Target, a DNA-binding PadR family transcriptional regulator from Pseudonocardia: MRPPDRSTLDLLLLGAVHDAPGDGAAVRDAVLDRSGGALALSAGPVYRALHRLERNRLVRRPAGSRGYRLTPGGERVLRSRTREFEAHVRAVRAVLPGGGVTSGAGAAADRAGRARGSGPPRSDRTPR

Starting design, a 63-residue minibinder: LSHLTLKERVKLGEKAWGEVADKKEATIEELEKNGTQEEAEAAEEIYNKMLDDIIDTYFGGDD

Predicted complex (target, then binder):
Amino acid sequence: MRPPDRSTLDLLLLGAVHDAPGDGAAVRDAVLDRSGGALALSAGPVYRALHRLERNRLVRRPAGSRGYRLTPGGERVLRSRTREFEAHVRAVRAVLPGGGVTSGAGAAADRAGRARGSGPPRSDRTPR
Amino acid sequence: LSHLTLKERVKLGEKAWGEVADKKEATIEELEKNGTQEEAEAAEEIYNKMLDDIIDTYFGGDD
């Protein structure tokens, strides 16, 4: 997978530090684990971004902690950038084929298919 | 560093980063308390260069 651009990388790291405060290795692991293995970030980009976020006072490294945590400013930026990202995703999805999450019938059919696999409704069970 | 695997080199870089970052925080805190702002800014610039050098030395080949 191609590395994310700077803006997306910064958002990912703010989210990871929020949920799993720790050193840069812990931050990389949190991104990998929470993305289900999709985002294996290289150390260079991660440490450069953490350095930038700290200089901008969005994360800090409290004395003796050996790890990063969000500042109050970082928490505010995380919330606003997450909201903006979610709005962007919704807008893009509305244009793409199969867009929107309101296709409840489709999602229900998919889940009913799996549920039927483990415990089918009576109609499938009727003897011939 | 050419004899090390990527994982070994990254691990050394992460250790070096932590040591320099910890010294940065302690030094700047001391200078803000007992020194001048000029001294604190000069120290911060020096440590920031050291941190950038760590990235280039240990992490530059893992992209």

The site centres on a target helix that presents A43, G44, Y47, R48, H51, E54 and R55, followed by an arginine-rich loop region carrying R57, R60, R61, R66 and Y68. The binder meets it with two helices and a tail. Its first helix sets W17 against target Y47 and H51 and reaches over to R61, its second lays N48, L51, I55 and F59 along the target helix, and the tail brings D62 to that helix's start. All structures and binding effects described here are computed, not measured.

The K24->R mutant's affinity for the target is estimated to be close to that of the parent, the best design so far. The lysine, on the binder's first helix, only grazes target E54, whereas arginine forms a salt bridge with it, and binder E45 also pairs with target R55. Surface ion pairs often do little more than repay the cost of shedding water, which may be the case here. K24 stays.

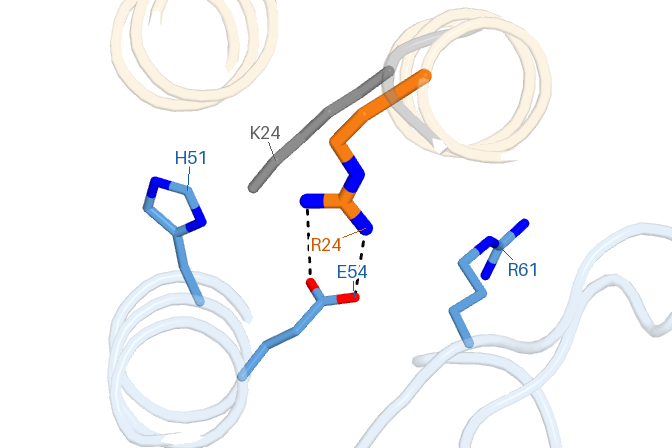
K24->R beside target H51, E54 and R61, with the old side chain gray, the new one orange and target residues blue. Throughout, dashed lines are the polar contacts of just the one model drawn; the text counts only contacts that most of the models share.

With N48->S, the predicted grip is no tighter or looser than before. The asparagine on the second helix rests against target H51, and the shorter serine hydrogen-bonds to the same ring. One modest contact seems to replace another, and the parent is kept.

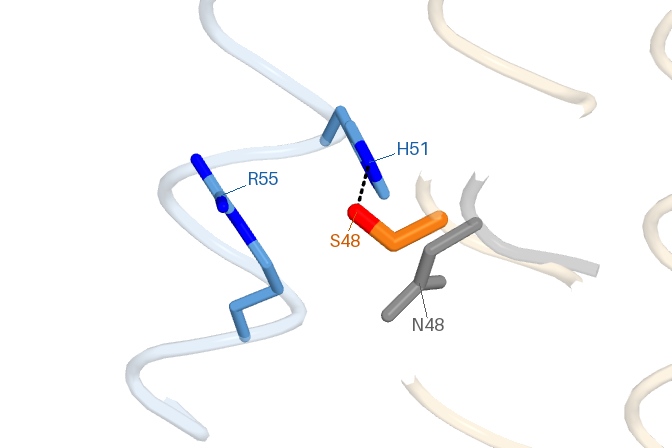
N48->S with target H51 and R55.

Binding after D62->S is tentatively predicted to be unchanged. In the binder's tail, the aspartate hydrogen-bonds to the backbone of target A43 and G44, as suits a carboxylate at the start of a helix, while its own backbone bonds to target S42. Serine gives these up for a backbone hydrogen bond to target R48, and binder N48 gains one to target H51. The new bonds may compensate for the old. D62 is retained.

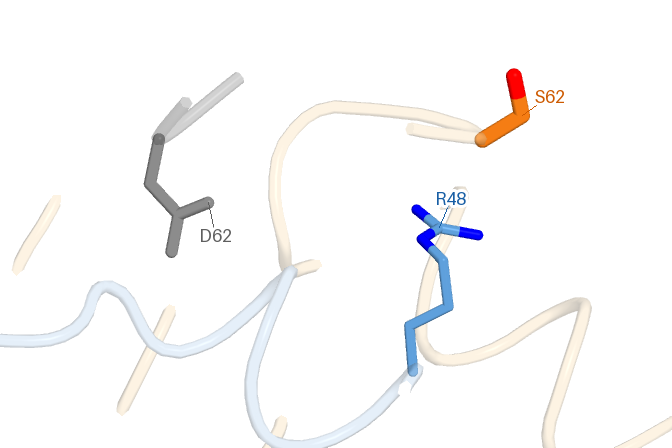
D62->S near target R48, with the old binder laid onto the new pose.

The affinity of A21->W is estimated to be far lower than the parent's. Alanine on the first helix lies against target R61, and tryptophan does too. A close approach of like charges, binder E25 and target E54, even disappears, so the contacts do not explain the loss. Perhaps the rigid indole is too bulky to settle beside the target loop.

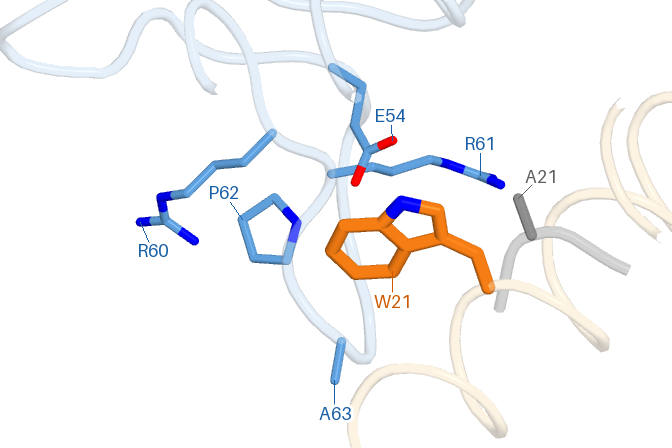
A21->W with target E54, R60, R61, P62 and A63.

A21->R gives a modelled grip that is far looser than before. The contact with target R61 persists, but it now puts a long, positive side chain against another arginine in an already basic region. Charge and crowding could both contribute, and the parent keeps its alanine.

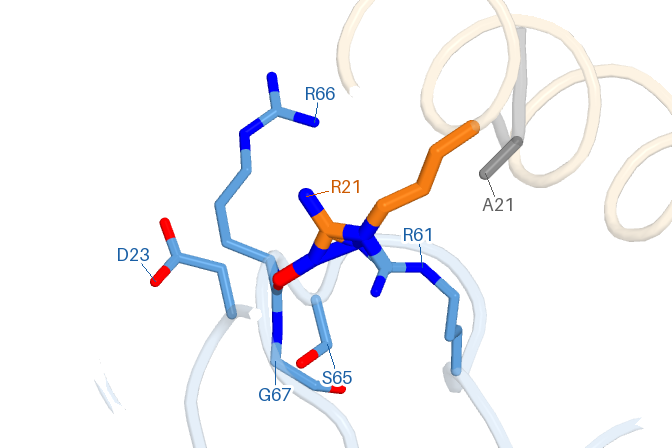
A21->R with target D23, R61, S65 and R66.

Predicted binding after D22->Y is reduced. The aspartate on the first helix forms a salt bridge with target R61, while tyrosine leans on target G64 instead. A ring touching a glycine is probably a poor exchange for a charge that complements this loop, and D22 stays.

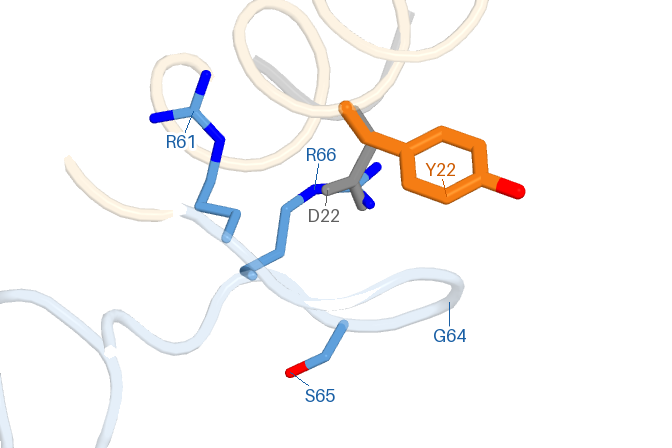
D22->Y with target R61, G64, S65 and R66.

For L51->F, the estimated affinity is lower than the parent's. Both side chains reach from the second helix to target H51, and the only other change is that binder E25 no longer sits close to target E54. Nothing there accounts for the drop, though a flat, larger ring may fit less well than leucine. The mutation is set aside.

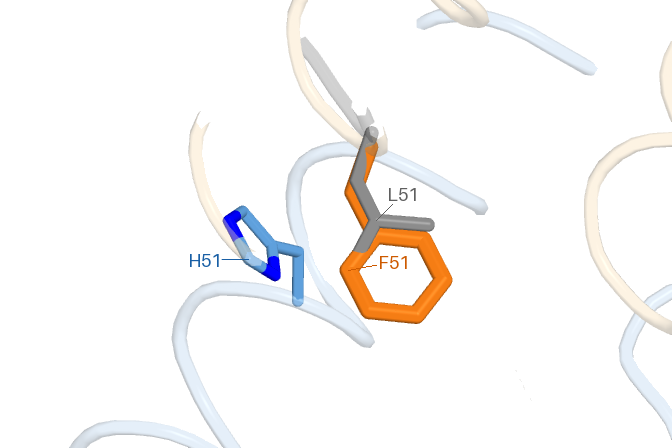
L51->F beside target H51.

The F59->I mutant's grip is predicted to be far looser than before. At the end of the second helix, phenylalanine covers target A43, G44 and Y47, where two small residues leave room for a ring beside the tyrosine. With isoleucine the binder cannot be placed reliably, so there are no new contacts to read. The shorter, branched side chain presumably fails to cover that patch, and F59 remains.

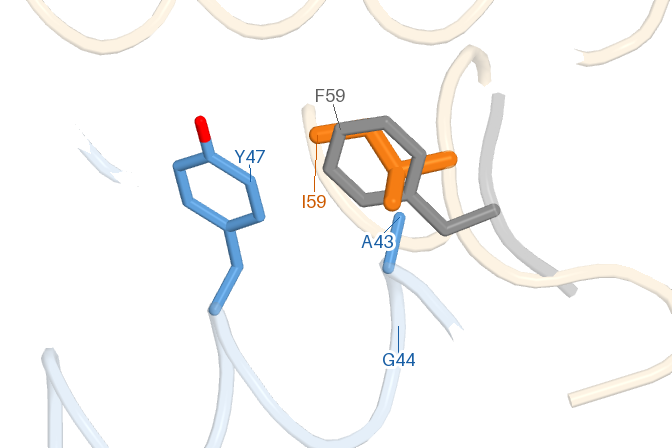
F59->I with target A43, G44 and Y47.

Computed binding after W17->V is sharply reduced. The tryptophan spans target Y47 and H51 and hydrogen-bonds to target Y68, whereas valine reaches only Y47. Binder N48 and I55 pick up new contacts with target H51, but these apparently cannot replace a broad aromatic face. The parent is unchanged.

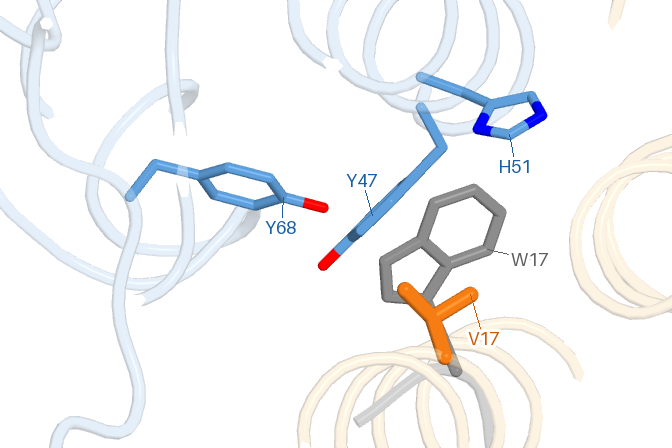
W17->V with target Y47, H51 and Y68.

The G60->A mutant's affinity is estimated to be higher than the parent's. This position lies in the loop just past the second helix, and neither residue makes lasting contact with the target. Nearby, binder D62 now nestles against target S42, while binder I55 loses touch with target Y47. The effect looks indirect: alanine allows fewer backbone conformations than glycine and may steady the segment between F59 and D62. This mutant becomes the parent.

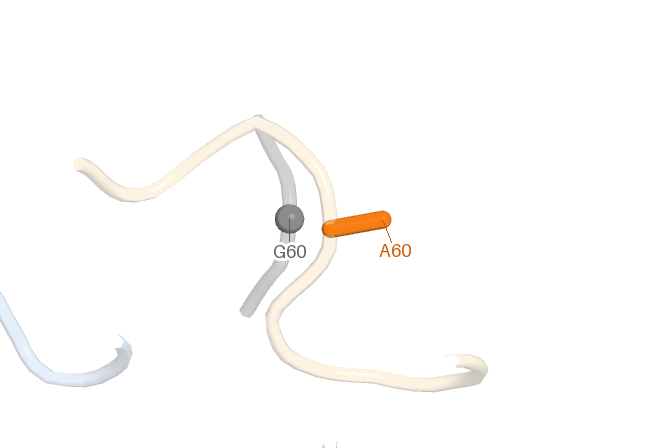
G60->A, with no target residue near enough to be drawn.

With A21->E, the expected grip is about the same as that of the new parent. Glutamate keeps the contact with target R61 and adds a hydrogen bond to target Y68, and binder I55 now touches target H51. Against that, the new carboxylate sits near target E54, and binder E25 loses a salt bridge that it makes to target R60 in the parent. Gains and losses may cancel, so a longer side chain can be tolerated here, perhaps when its charge suits the loop. Alanine stays.

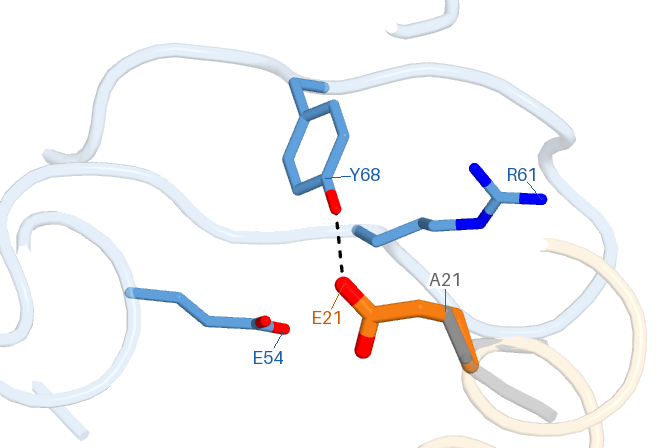
A21->E with target E54, R61 and Y68.

Binding after W17->F is predicted to improve. Phenylalanine gives up the hydrogen bond to target Y68 but still spans target Y47 and H51, and binder I55 gains contact with both. Taken with the valine result, this suggests that bridging the two target rings matters more than the hydrogen bond, and that a smaller aromatic lets the second helix close in. F17 is carried forward with A60.

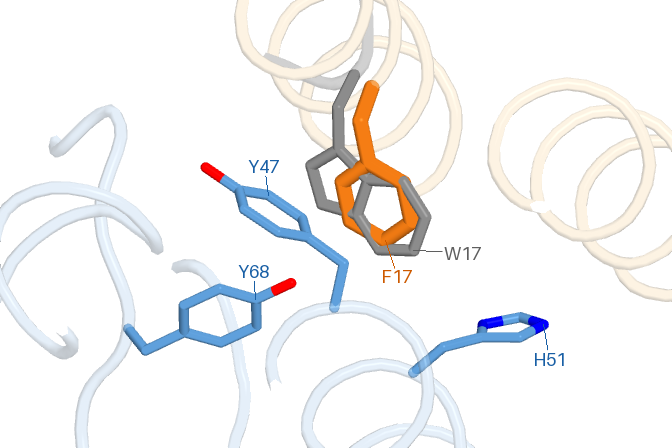
W17->F with target Y47, H51 and Y68.

The estimated affinity of F59->Y falls far below the parent's. Tyrosine covers the same target A43, G44 and Y47 and adds a backbone hydrogen bond to target R48. In the tail, binder D62 loses its close contact with target S42 and trades a backbone-to-backbone bond with target G44 for one through its side chain. These shifts hardly explain so large a loss, although pressing a hydroxyl into a snug, largely nonpolar patch could be costly. F59 is kept.

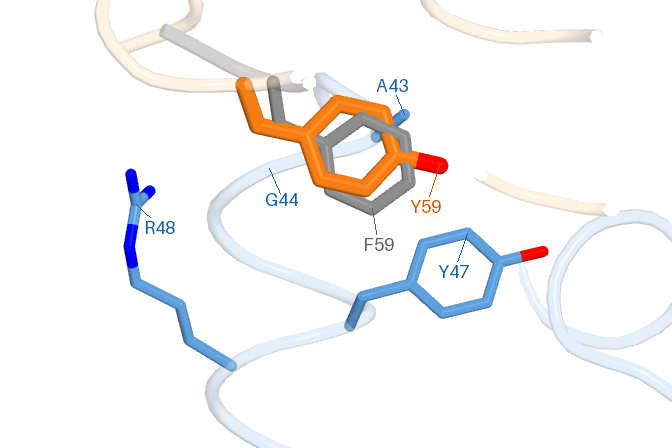
F59->Y with target A43, G44, Y47 and R48.

I55->L has a tighter modelled grip than before. From the second helix, both isomers touch target Y47, R48 and H51, but leucine adds a backbone hydrogen bond to R48. Binder D62 gains a bond to the backbone of target G44 and loses contact with target S42. On the first helix, V10 parts from target A43 and E14 loses its salt bridge to target R28. Moving the side chain's branch one carbon outward may seat the second helix well enough to outweigh those losses, and leucine also favors helices. L55 joins the parent.

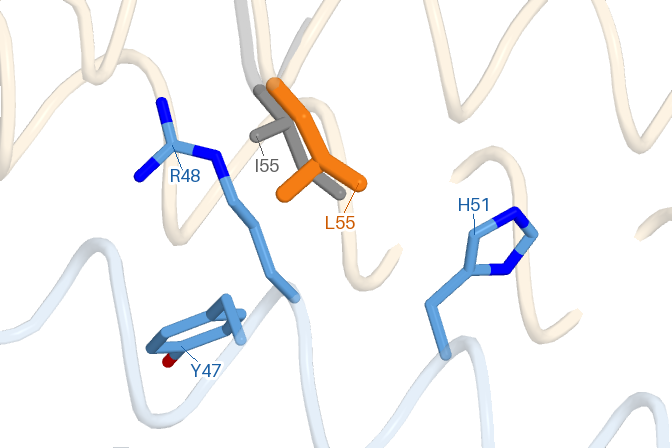
I55->L with target Y47, R48 and H51.

Binding after E32->D appears unchanged in the prediction. The mutation shortens an acidic side chain on the first helix, and neither version holds a consistent contact with the target. E32 stays.

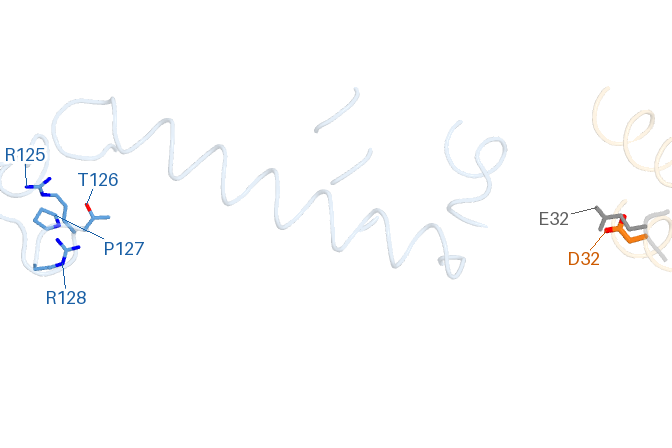
E32->D with target R125, T126, P127 and R128.

L51->F, made on the present parent, has an estimated affinity far below it. Again both residues touch target H51, and the contacts offer no explanation. A loss in two backgrounds does suggest that leucine's size and shape matter here, and it is retained.

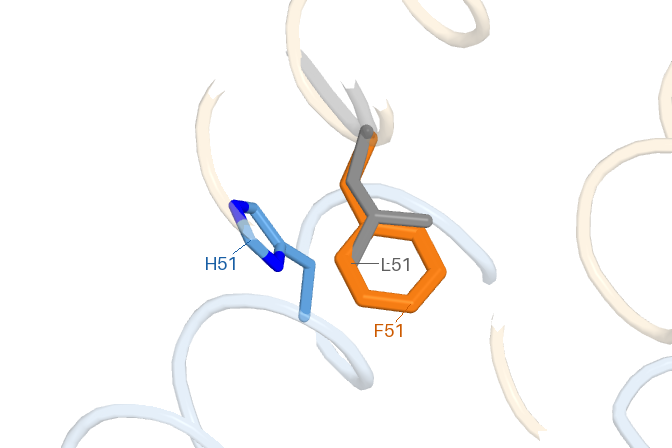
L51->F next to target H51.

The predicted grip of E41->Q is neither tighter nor looser than before. This removes a negative charge from the second helix at a position where neither residue engages the target steadily, which probably explains the indifference. The parent stands.

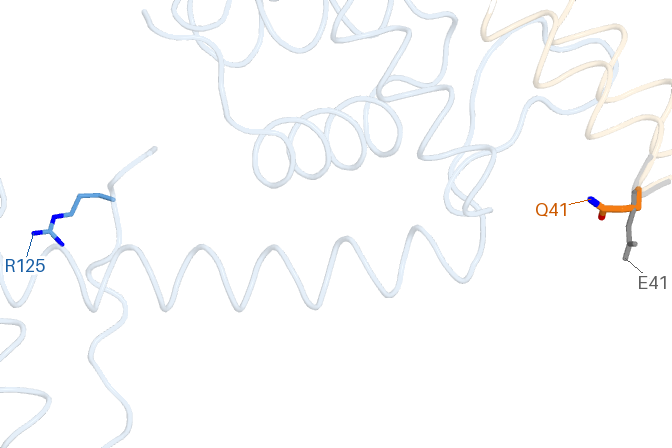
E41->Q with target R125.

After G18->E, computed binding is tentatively unchanged. Glycine on the first helix just brushes target R61. Glutamate forms a salt bridge with it, lies against target D23 and Y47, and hydrogen-bonds to Y47 and the backbone of target G24, while binder E14 regains its bridge to target R28. But the new charge is close to the acidic D23, and binder E44 comes near target E54. Repulsion and the cost of desolvating a carboxylate may use up the gains, and the mutation is not kept.

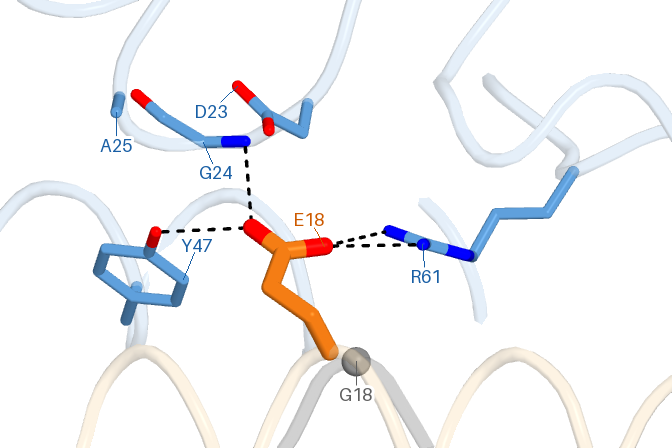
G18->E with target D23, G24, Y47 and R61.

The best design of the series is W17->F + I55->L + G60->A, which has a confidently modelled interface and is predicted to bind far better than the start.

Its sequence: LSHLTLKERVKLGEKAFGEVADKKEATIEELEKNGTQEEAEAAEEIYNKMLDDILDTYFAGDD

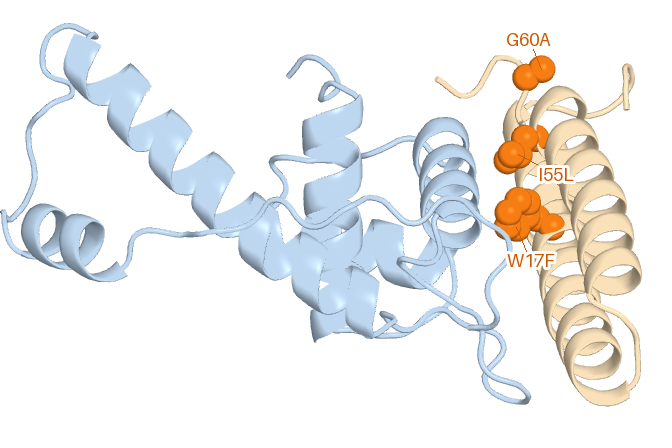
The whole final complex, with the target pale blue, the binder pale orange and the side chains that differ from the start as orange spheres.

For this target, the predictions favor a closely fitted nonpolar surface along the helix from A43 to H51. Binder position 17 does best with an aromatic ring spanning target Y47 and H51, with phenylalanine ahead of tryptophan and valine far behind. Leucine is preferred to isoleucine at binder position 55 and to phenylalanine at 51. Position 59 calls for phenylalanine over target A43, G44 and Y47, since both isoleucine and tyrosine are heavily penalized. Just beyond it, alanine at 60 is favored over glycine, possibly because it steadies the tail.

Around that core, the modelled binder answers the target's arginines with acidic side chains: D22 pairs with target R61 and R66, E25 with R60, and E44 with R57, though only D22 is tested directly. The predictions favor keeping that aspartate and having alanine or glutamate at binder position 21, where tryptophan and arginine should be avoided. Extra salt bridges and hydrogen bonds at binder positions 18, 24 and 48 bring no clear predicted gain, so the fit of the core side chains deserves attention first.